The target was a bacterial putative restriction endonuclease domain-containing protein, or possibly one domain of it: MSESVAEKVRFSRYEDFRRWTETQPGYWILVHGEAMPSPSPSRIHQEISARLEMLLFEVVRRTGRGWVYDAPLDVKLREDTVYQPDLLVVLREHADRLRPTHIEGAPDLIIEVLSPTTAHLDLWEKRYDYAQAGVQEYWVVDPESRRVELYVREGEQFRLHASAQHSGRLRSVLLPDLEVDLETIFRDL

The starting design was a minibinder of 92 residues: NIVLEKFYEFKELLRQLYELTKDPDDDENEYADIVEQLHDVADIVYLYDYEASKAMGKILANLHLAIGKDLLDKAYEQQIAKVDEAIEALKQ

Computed backbone of the complex, before any changes:
């Protein structure tokens, strides 16, 4: 009830966090050492994610350029920072990042579809951490406002490369044949 | 107090973002520039006060999610009130 009663669960090492989650219900992420629950997504969230995953499969997986995965799947950016992005791409030249249990280090491209209760993580902590870790391209998709933002890594920070709301097309810089049409991903939800 | 100074900068940048995004034909370059400045401010606060940085992140996220919605004005008022509360707390 009170914030003063709640005690945060923290881990400094990924293996300790992973073993702990095996005893917990649901899914968890690790944000700078703090374990936080991952709520189940809505049907609308999953519909948009599925549409985006189909596009990634056509551009990346079918062409042999890399791998595409969806949540849940641990992405270990650091020993104390572990996320489960909605969609990720690992290009073939970075195949060494694929581990049997998780992704070690930065995927090349990440897409997050916002949920109201966790959107601040996608827009803030994750944006910062993904860029620091080396993620080259970051898409933020908001089902409620129907806004899509495309961030591209410049140095160790993301810069907003393009955005659109309700309609329009956004083209990946990393994968020039990947184009997201907002009307297509948001229609008939 | 660097954190307090950055909260004042953050407040002004939020005002600029709000005014820009009220117009649906806003300049994408101006939008990106304001967002970059907001990120720079919060990244500096991160170095000095991680909890304050998280508060900034939540404030920015809540305004960002309201852009393009009917409730933008109300969301802006709510988030500015939170910034003012943080500023008053930092003065003490």
């Amino acid at each position: 009830m009170s914030e003063s009663v709640a005690e945060k669960v923290r881990f400094s090492r990924y293996e300790d966090f992973r073993r702990w989650t095996e005893t917990q219900p649901g899914y968890w992420i690790l944000v700078h050492g703090e374990a936080m629950p991952s709520p189940s997504p809505s049907r609308i969230h999953q519909e948009i994610s599925a549409r985006l995953e189909m596009l990634l499969f056509e551009v990346v997986r079918r062409t042999g350029r890399g791998w595409v995965y969806d949540a849940p799947l641990d992405v270990k950016l650091r020993e104390d920072t572990v996320y489960q992005p909605d969609l990720l791409v690992v290009l073939r030249e970075h195949a060494d990042r694929l581990r049997p249990t998780h992704i070690e280090g930065a995927p090349d491209l990440i897409i997050e579809v916002l949920s109201p209760t966790t959107a601040h993580l996608d827009l803030w902590e994750k944006r910062y951490d993904y860029a620091q870790a080396g993620v080259q391209e970051y898409w933020v998709v908001d089902p409620e406002s129907r806004r899509v933002e495309l961030y591209v890594r410049e140095g160790e920070q993301f810069r907003l490369h393009a955005s659109a709301q309700h309609s329009g097309r956004l083209r990946s810089v990393l994968l020039p044949d990947l184009e997201v049409d907002l009307e297509t991903i948001f229609r008939d939800l | 107090n660097i954190v307090l100074e950055k909260f004042y900068e953050f407040k002004e940048l939020l005002r600029q973002l709000y005014e820009l995004t009220k117009d649906p034909d806003d300049d994408e370059n101006e939008y990106a520039d304001i967002v970059e400045q907001l990120h720079d401010v919060a990244d500096i606060v991160y170095l000095y006060d991680y909890e304050a940085s998280k508060a900034m992140g939540k404030i920015l996220a809540n305004l960002h999610l309201a852009i393009g919605k009917d409730l933008l004005d109300k969301a802006y008022e709510q988030q500015i009130a939170k910034v003012d509360e943080a500023i008053e707390a930092l003065k003490q």

Let's begin with the site. A helical stretch of the target presented H120, L123, W124, R127 and Y128, beside strands carrying R147, E149, Y151, Q157, R159 and L160. The binder met this mixture of aromatic, aliphatic and charged side chains with its second and third helices.

Every structure and outcome here came from prediction, and none was measured. Each round was compared with the best design so far, which we'll call the reference.

## Round 1

E28->Q + L38->M + H39->Y + A61->M was far inferior by the score. In the reference, binder H39 sat against target W124, R127 and Y151, and binder A61 against target H120 and L123. The variant could not be placed reliably. Larger side chains may have crowded those spots, but no single edit could be blamed.

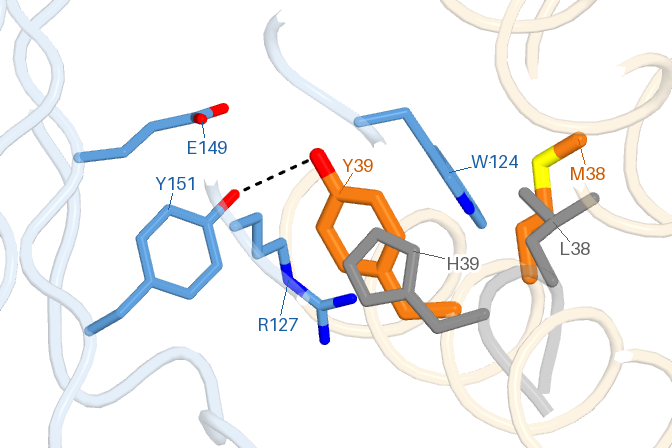
Binder edits H39->Y + L38->M near target W124, R127 and Y151, with old side chains gray, new ones orange and target residues blue. The close-ups each come from a single predicted structure, whose polar contacts are dashed; a bond that most other predictions lack is treated as absent in the text.

## Round 2

G57->Y was expected to hurt. Binder G57, on helix 3, only grazed target H120 and W124, and with tyrosine there no dependable binding arrangement emerged. A glycine with little contact can mark a close approach between helices, and this one probably left too little room for a ring.

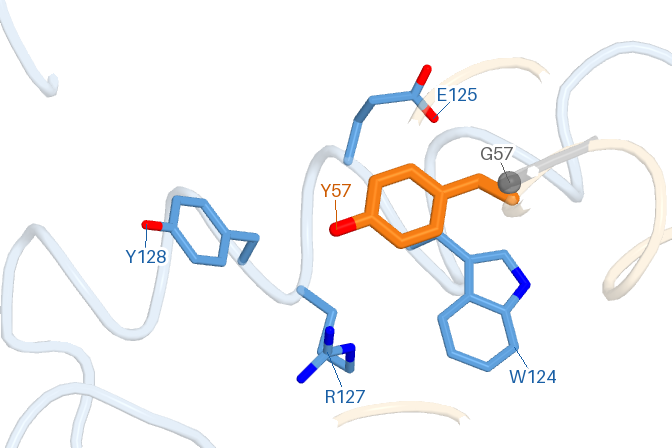
Binder edit G57->Y with target W124, E125, R127 and Y128.

## Round 3

The pair E36->Q + H39->E came out inferior by the score. It removed the charge behind binder E36's salt bridge to target R159, and put an acid where binder H39 had lain against target W124, R127 and Y151. Either change could have mattered, and the modelled complex was too uncertain to say more.

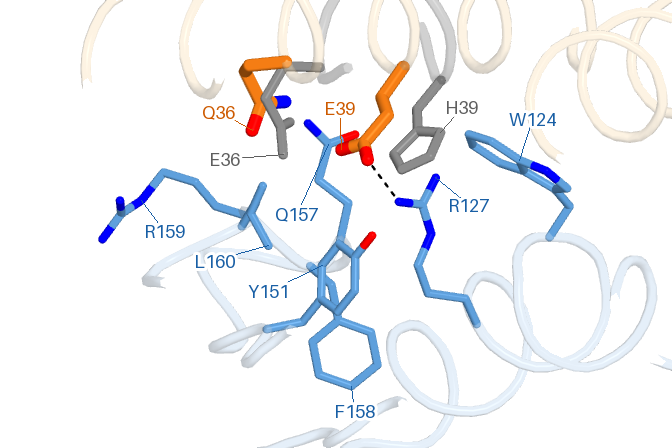
Binder edits E36->Q + H39->E among target W124, R127, Y151 and R159.

## Round 4

H39->N was superior by the score and became the reference. The binder's asparagine gave up histidine's contacts with target W124 and Y151, but stayed against R127 and formed a hydrogen bond to it. An amide oxygen suits arginine, which may explain the gain. Contacts also shifted elsewhere: binder M56 reached target W124, while binder H64 lost its hydrogen bond to target E149.

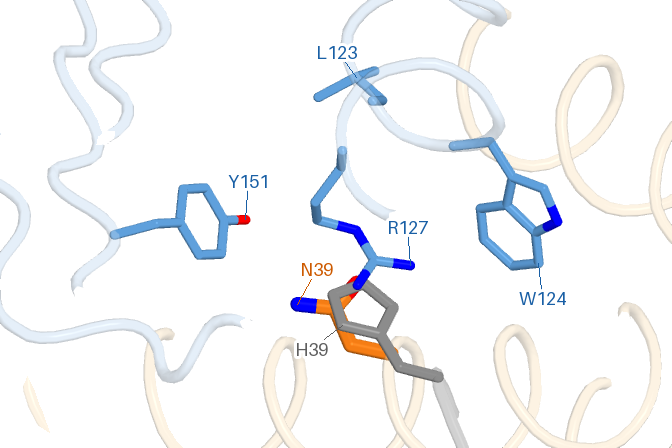
Binder edit H39->N beside target W124, R127 and Y151.

## Round 5

A42->L + H64->I was expected to hurt, so the reference stayed. Leucine at binder position 42 met target W124, as alanine had. Binder H64 had touched target L123 and hydrogen-bonded to D142, whereas isoleucine found no lasting partner. Losing that polar anchor seemed the likelier cause, though the edits were not separated.

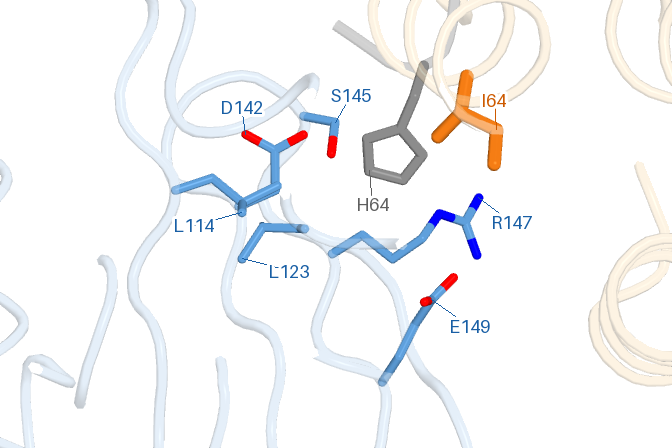
Binder edit H64->I with target L123, D142 and E149.

## Round 6

E36->Y + Y50->A + G57->W + K58->D was expected to hurt badly. It altered the binder side chains that had met target R159 and L160 from position 36, H32 and E125 from 50, and H120 from 58. It also put bulk at binder position 57. With no trustworthy complex to inspect, the damage could not be apportioned.

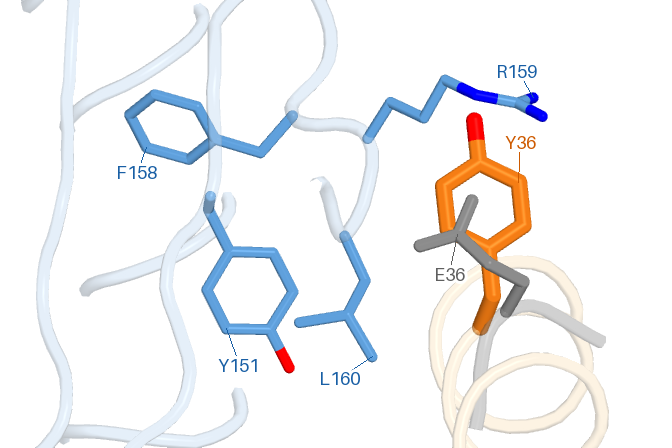
Binder edit E36->Y near target R159 and L160, with the variant laid onto the earlier design's pose.

## Round 7

On its own, Y46->N was inferior by the score. From helix 2, binder Y46 had hydrogen-bonded to target H32 and D129 while resting against H32, E125 and Y128. Asparagine kept only the contact with target Y128, apparently lacking the reach to serve the other partners.

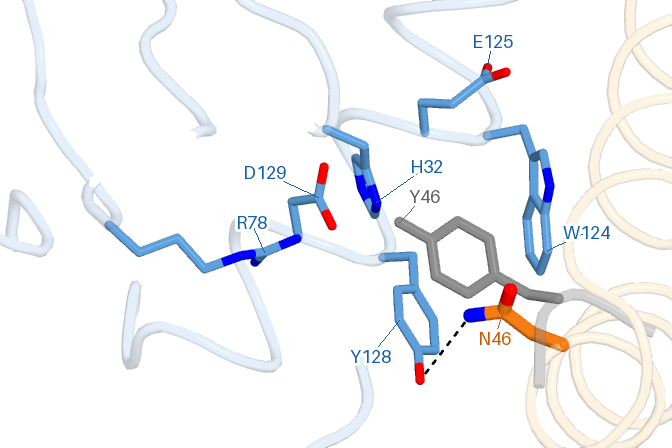
Binder edit Y46->N among target H32, E125, Y128 and D129.

## Round 8

Next came G57->A, which was expected to hurt. The new methyl group settled against target W124, but binder S53 lost its hydrogen bonds to that same tryptophan. Even this small addition may have nudged the helices out of their earlier fit.

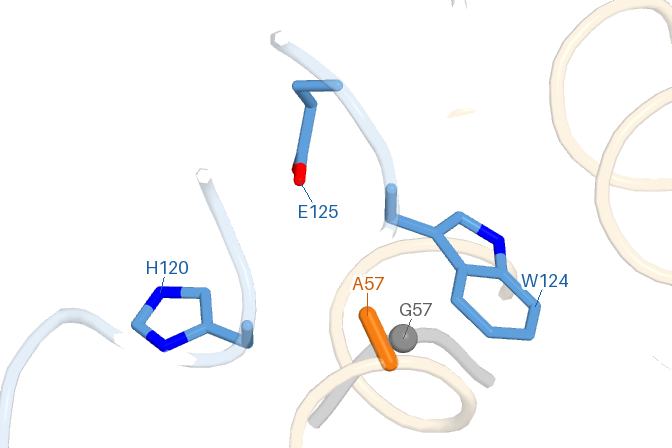
Binder edit G57->A beside target H120, W124 and E125.

## Round 9

V35->I + L38->I + L60->Y + L65->W was about level by the score and was not kept. Binder I35 stayed on target L160, binder I38 engaged target W124, and binder Y60 added target L123. Binder W65 spread beyond target P116 and A119 to L114, S115, D142 and E144. The wider contact brought no net benefit, perhaps because of losses such as the salt bridge from binder D43 to target R127.

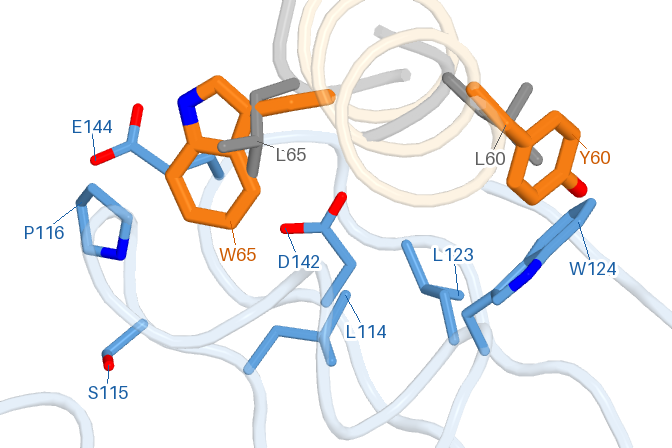
Binder edits L60->Y + L65->W with target L114, P116, L123, W124 and D142.

## Round 10

D43->F proved inferior by the score. Binder D43, on helix 2, had paired with the charge of target R127 and leaned on Y128. Phenylalanine contacted target Y128 and Q157, with a backbone hydrogen bond to Y128, but these evidently did not make up for the salt bridge.

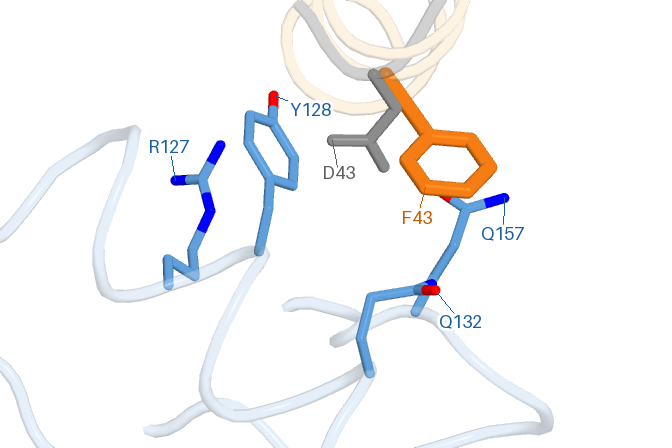
Binder edit D43->F near target R127, Y128 and Q157.

## Round 11

D43->S was also expected to hurt. The serine hydrogen-bonded to target Q157 but let go of R127 and Y128. A large nonpolar replacement and a small polar one had now both lost ground, and both loosened binder N39 from target R127. That suggested the negative charge itself mattered.

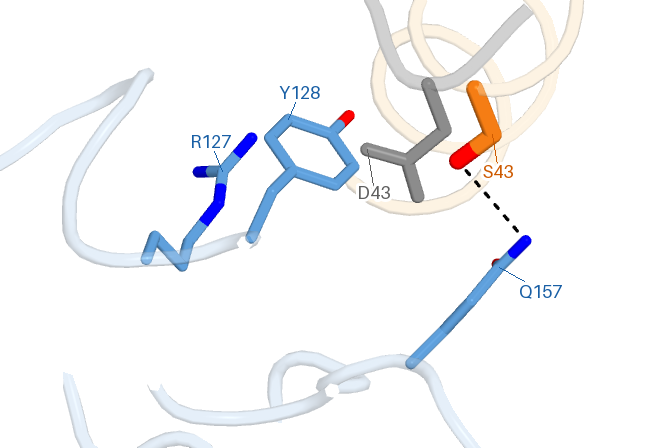
Binder edit D43->S near target R127, Y128 and Q157.

## Round 12

The combination L38->I + N39->H + I44->E + S53->N was inferior by the score. Binder positions 38 and 44 made little or no contact before or after. Binder H39 traded a hydrogen bond to target R127 for contact with W124 and Y151, and binder N53 kept serine's bonds to target W124. Further along, binder Y46 lost its hydrogen bonds to target H32 and D129, a possible cost that could not be traced to one edit.

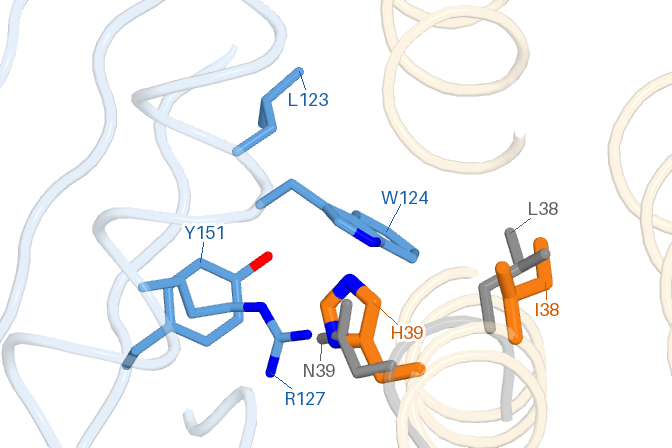
Binder edits L38->I + N39->H with target W124, R127 and Y151.

## Round 13

L60->F was expected to help, and it joined N39 in the reference. Leucine on the binder's third helix had reached only target W124, while phenylalanine covered L123 as well. The broader ring plausibly filled this hydrophobic patch better. Binder A32 also met target L160, and binder H64 regained its hydrogen bond to target E149.

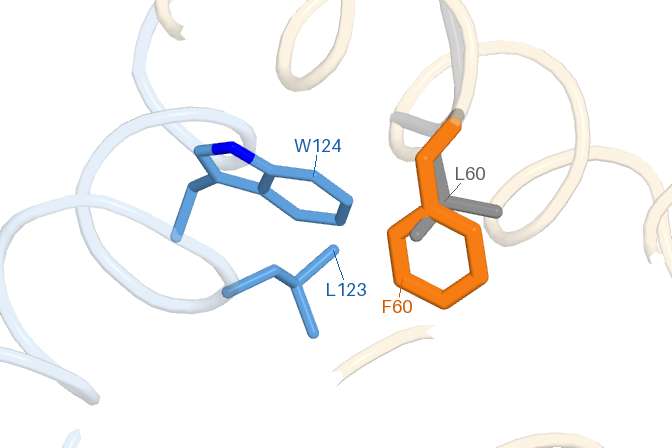
Binder edit L60->F beside target L123 and W124.

## Round 14

With G57->W + K69->R, the design was far inferior by the score. Arginine preserved the binder loop's salt bridge to target E144. Tryptophan lay against target W124, E125 and Y128, but target W124 lost its contact with binder A42 and its backbone hydrogen bond with binder S53. Crowding at binder position 57 was the natural suspect, given the tyrosine result, although this pair did not isolate it.

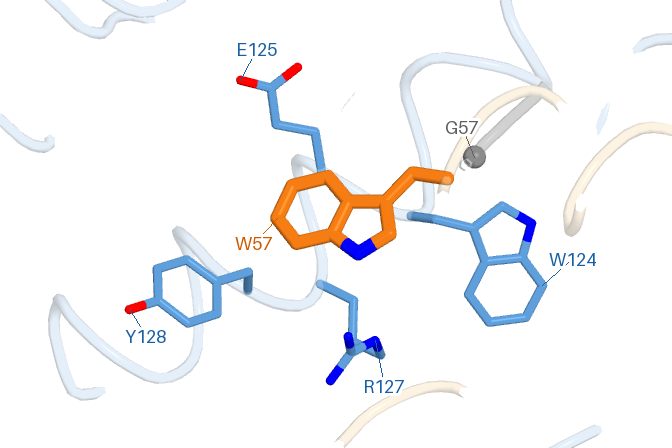
Binder edit G57->W with target W124, E125, R127 and Y128.

## Round 15

N39->H was expected to make little difference, and the reference kept asparagine. This time the binder's histidine held the hydrogen bond to target R127 and also touched Y151, while binder E28 lost a salt bridge to target R147. Bonding to target R127 may therefore have mattered more than which of the two residues did it.

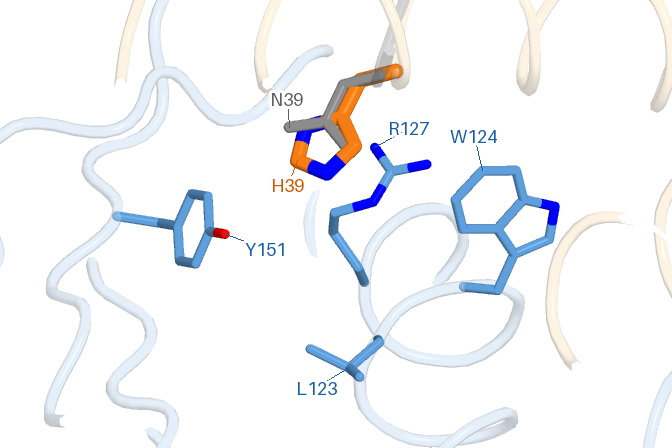
Binder edit N39->H beside target W124, R127 and Y151.

## Round 16

G57->A, now in a binder carrying F60, came out roughly even by the score and was set aside. Alanine again met target W124, and binder S53 again lost its backbone hydrogen bond there. New contacts from binder H64 to target D142 and binder L65 to target E144 may have compensated. The cost of a methyl group seemed to depend on its surroundings.

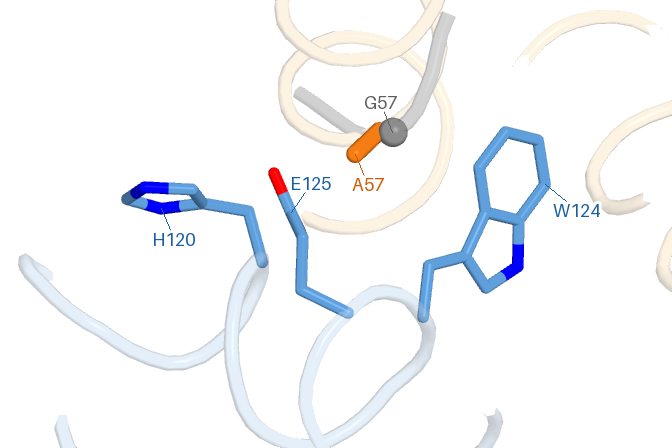
Binder edit G57->A with target H120, W124 and E125.

## Round 17

E36->N + L38->I was superior by the score, and both edits were carried forward. Binder N36 retained glutamate's contacts with target R159 and L160, including the hydrogen bond to the L160 backbone, so these needed no negative charge. Binder I38 rested on target W124, which leucine had only brushed, and binder D40 gained a hydrogen bond to target Q157. Helix 2 may have seated better, but the credit belonged to the pair.

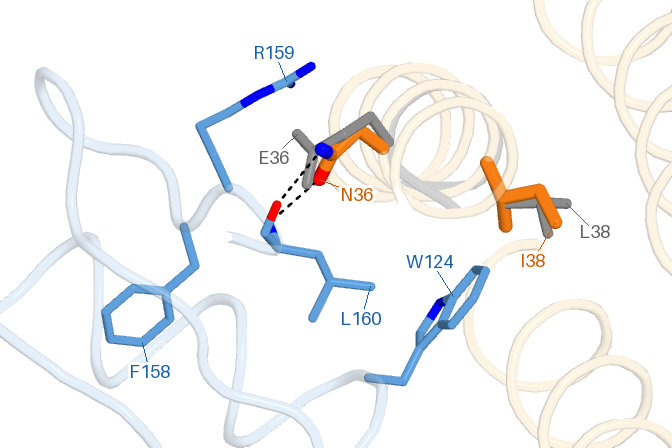
Binder edits E36->N + L38->I with target W124, R159 and L160.

## Round 18

D26->F + N39->H + A42->G + Y46->N was expected to help and became the reference. In a binder loop, F26 lay against target R147 in place of aspartate's salt bridge, and aromatic rings often pair well with arginine. Binder H39 kept the hydrogen bond to target R127 and added W124 and Y151. Binder G42 largely withdrew from target W124. Binder N46 gave up target H32, E125 and D129 but hydrogen-bonded to Y128.

Tried singly on earlier references, Y46->N had been inferior and N39->H neutral. Their effects may have changed here, or the other edits may have outweighed them.

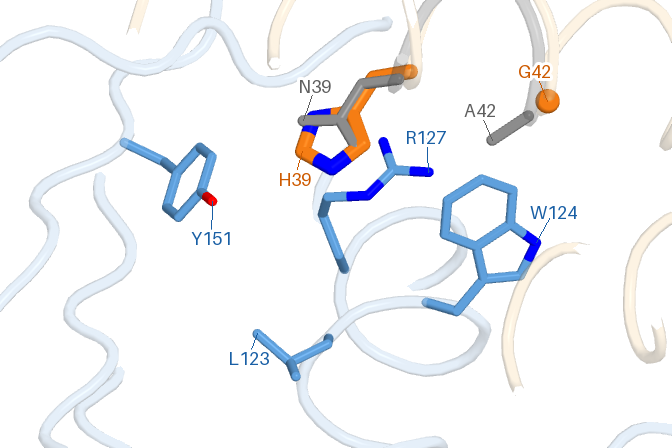
Binder edits N39->H + A42->G near target L123, W124, R127 and Y151.

## The best design and its lessons

The best design overall came from round 18: NIVLEKFYEFKELLRQLYELTKDPDFDENEYADIVNQIHDVGDIVNLYDYEASKAMGKIFANLHLAIGKDLLDKAYEQQIAKVDEAIEALKQ

It differed from the start by D26->F + E36->N + L38->I + A42->G + Y46->N + L60->F. It was far superior to the start by the score, and its interface was predicted with confidence.

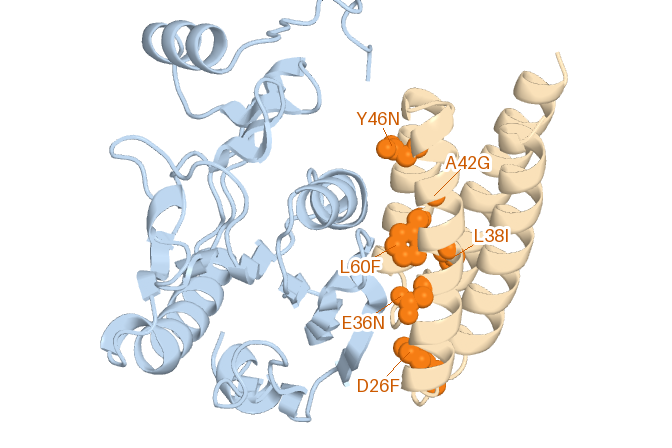
The whole final complex, with the target pale blue, the binder pale orange and the side chains that differ from the start as orange spheres.

So what did this target want? The predictions favored hydrophobic cover around target W124, supplied by binder I38, M56 and F60, with hydrogen bonds from binder S53. Among those, phenylalanine at 60 had the support of a single edit. On the target's strands, L160 was surrounded by binder Y31, A32, V35 and N36, the last also bonding to its backbone.

Around those patches, the predictions favored well-matched polar partners. Target R127 was best served by aspartate at binder position 43 and a hydrogen-bonding asparagine or histidine at 39. The best design also paired binder H64 with target E149, binder K69 with target E144, and binder F26 and E28 with target R147. At binder position 46, tyrosine was preferred in the direct comparison, and asparagine came through only alongside other edits.

The predictions argued against removing the acid at binder position 43 and, less surely because other edits came along, against tyrosine or glutamate at 39 and isoleucine at 64. Above all, they favored keeping binder position 57 as glycine: alanine was neutral at best, and every variant with an aromatic ring there was expected to hurt.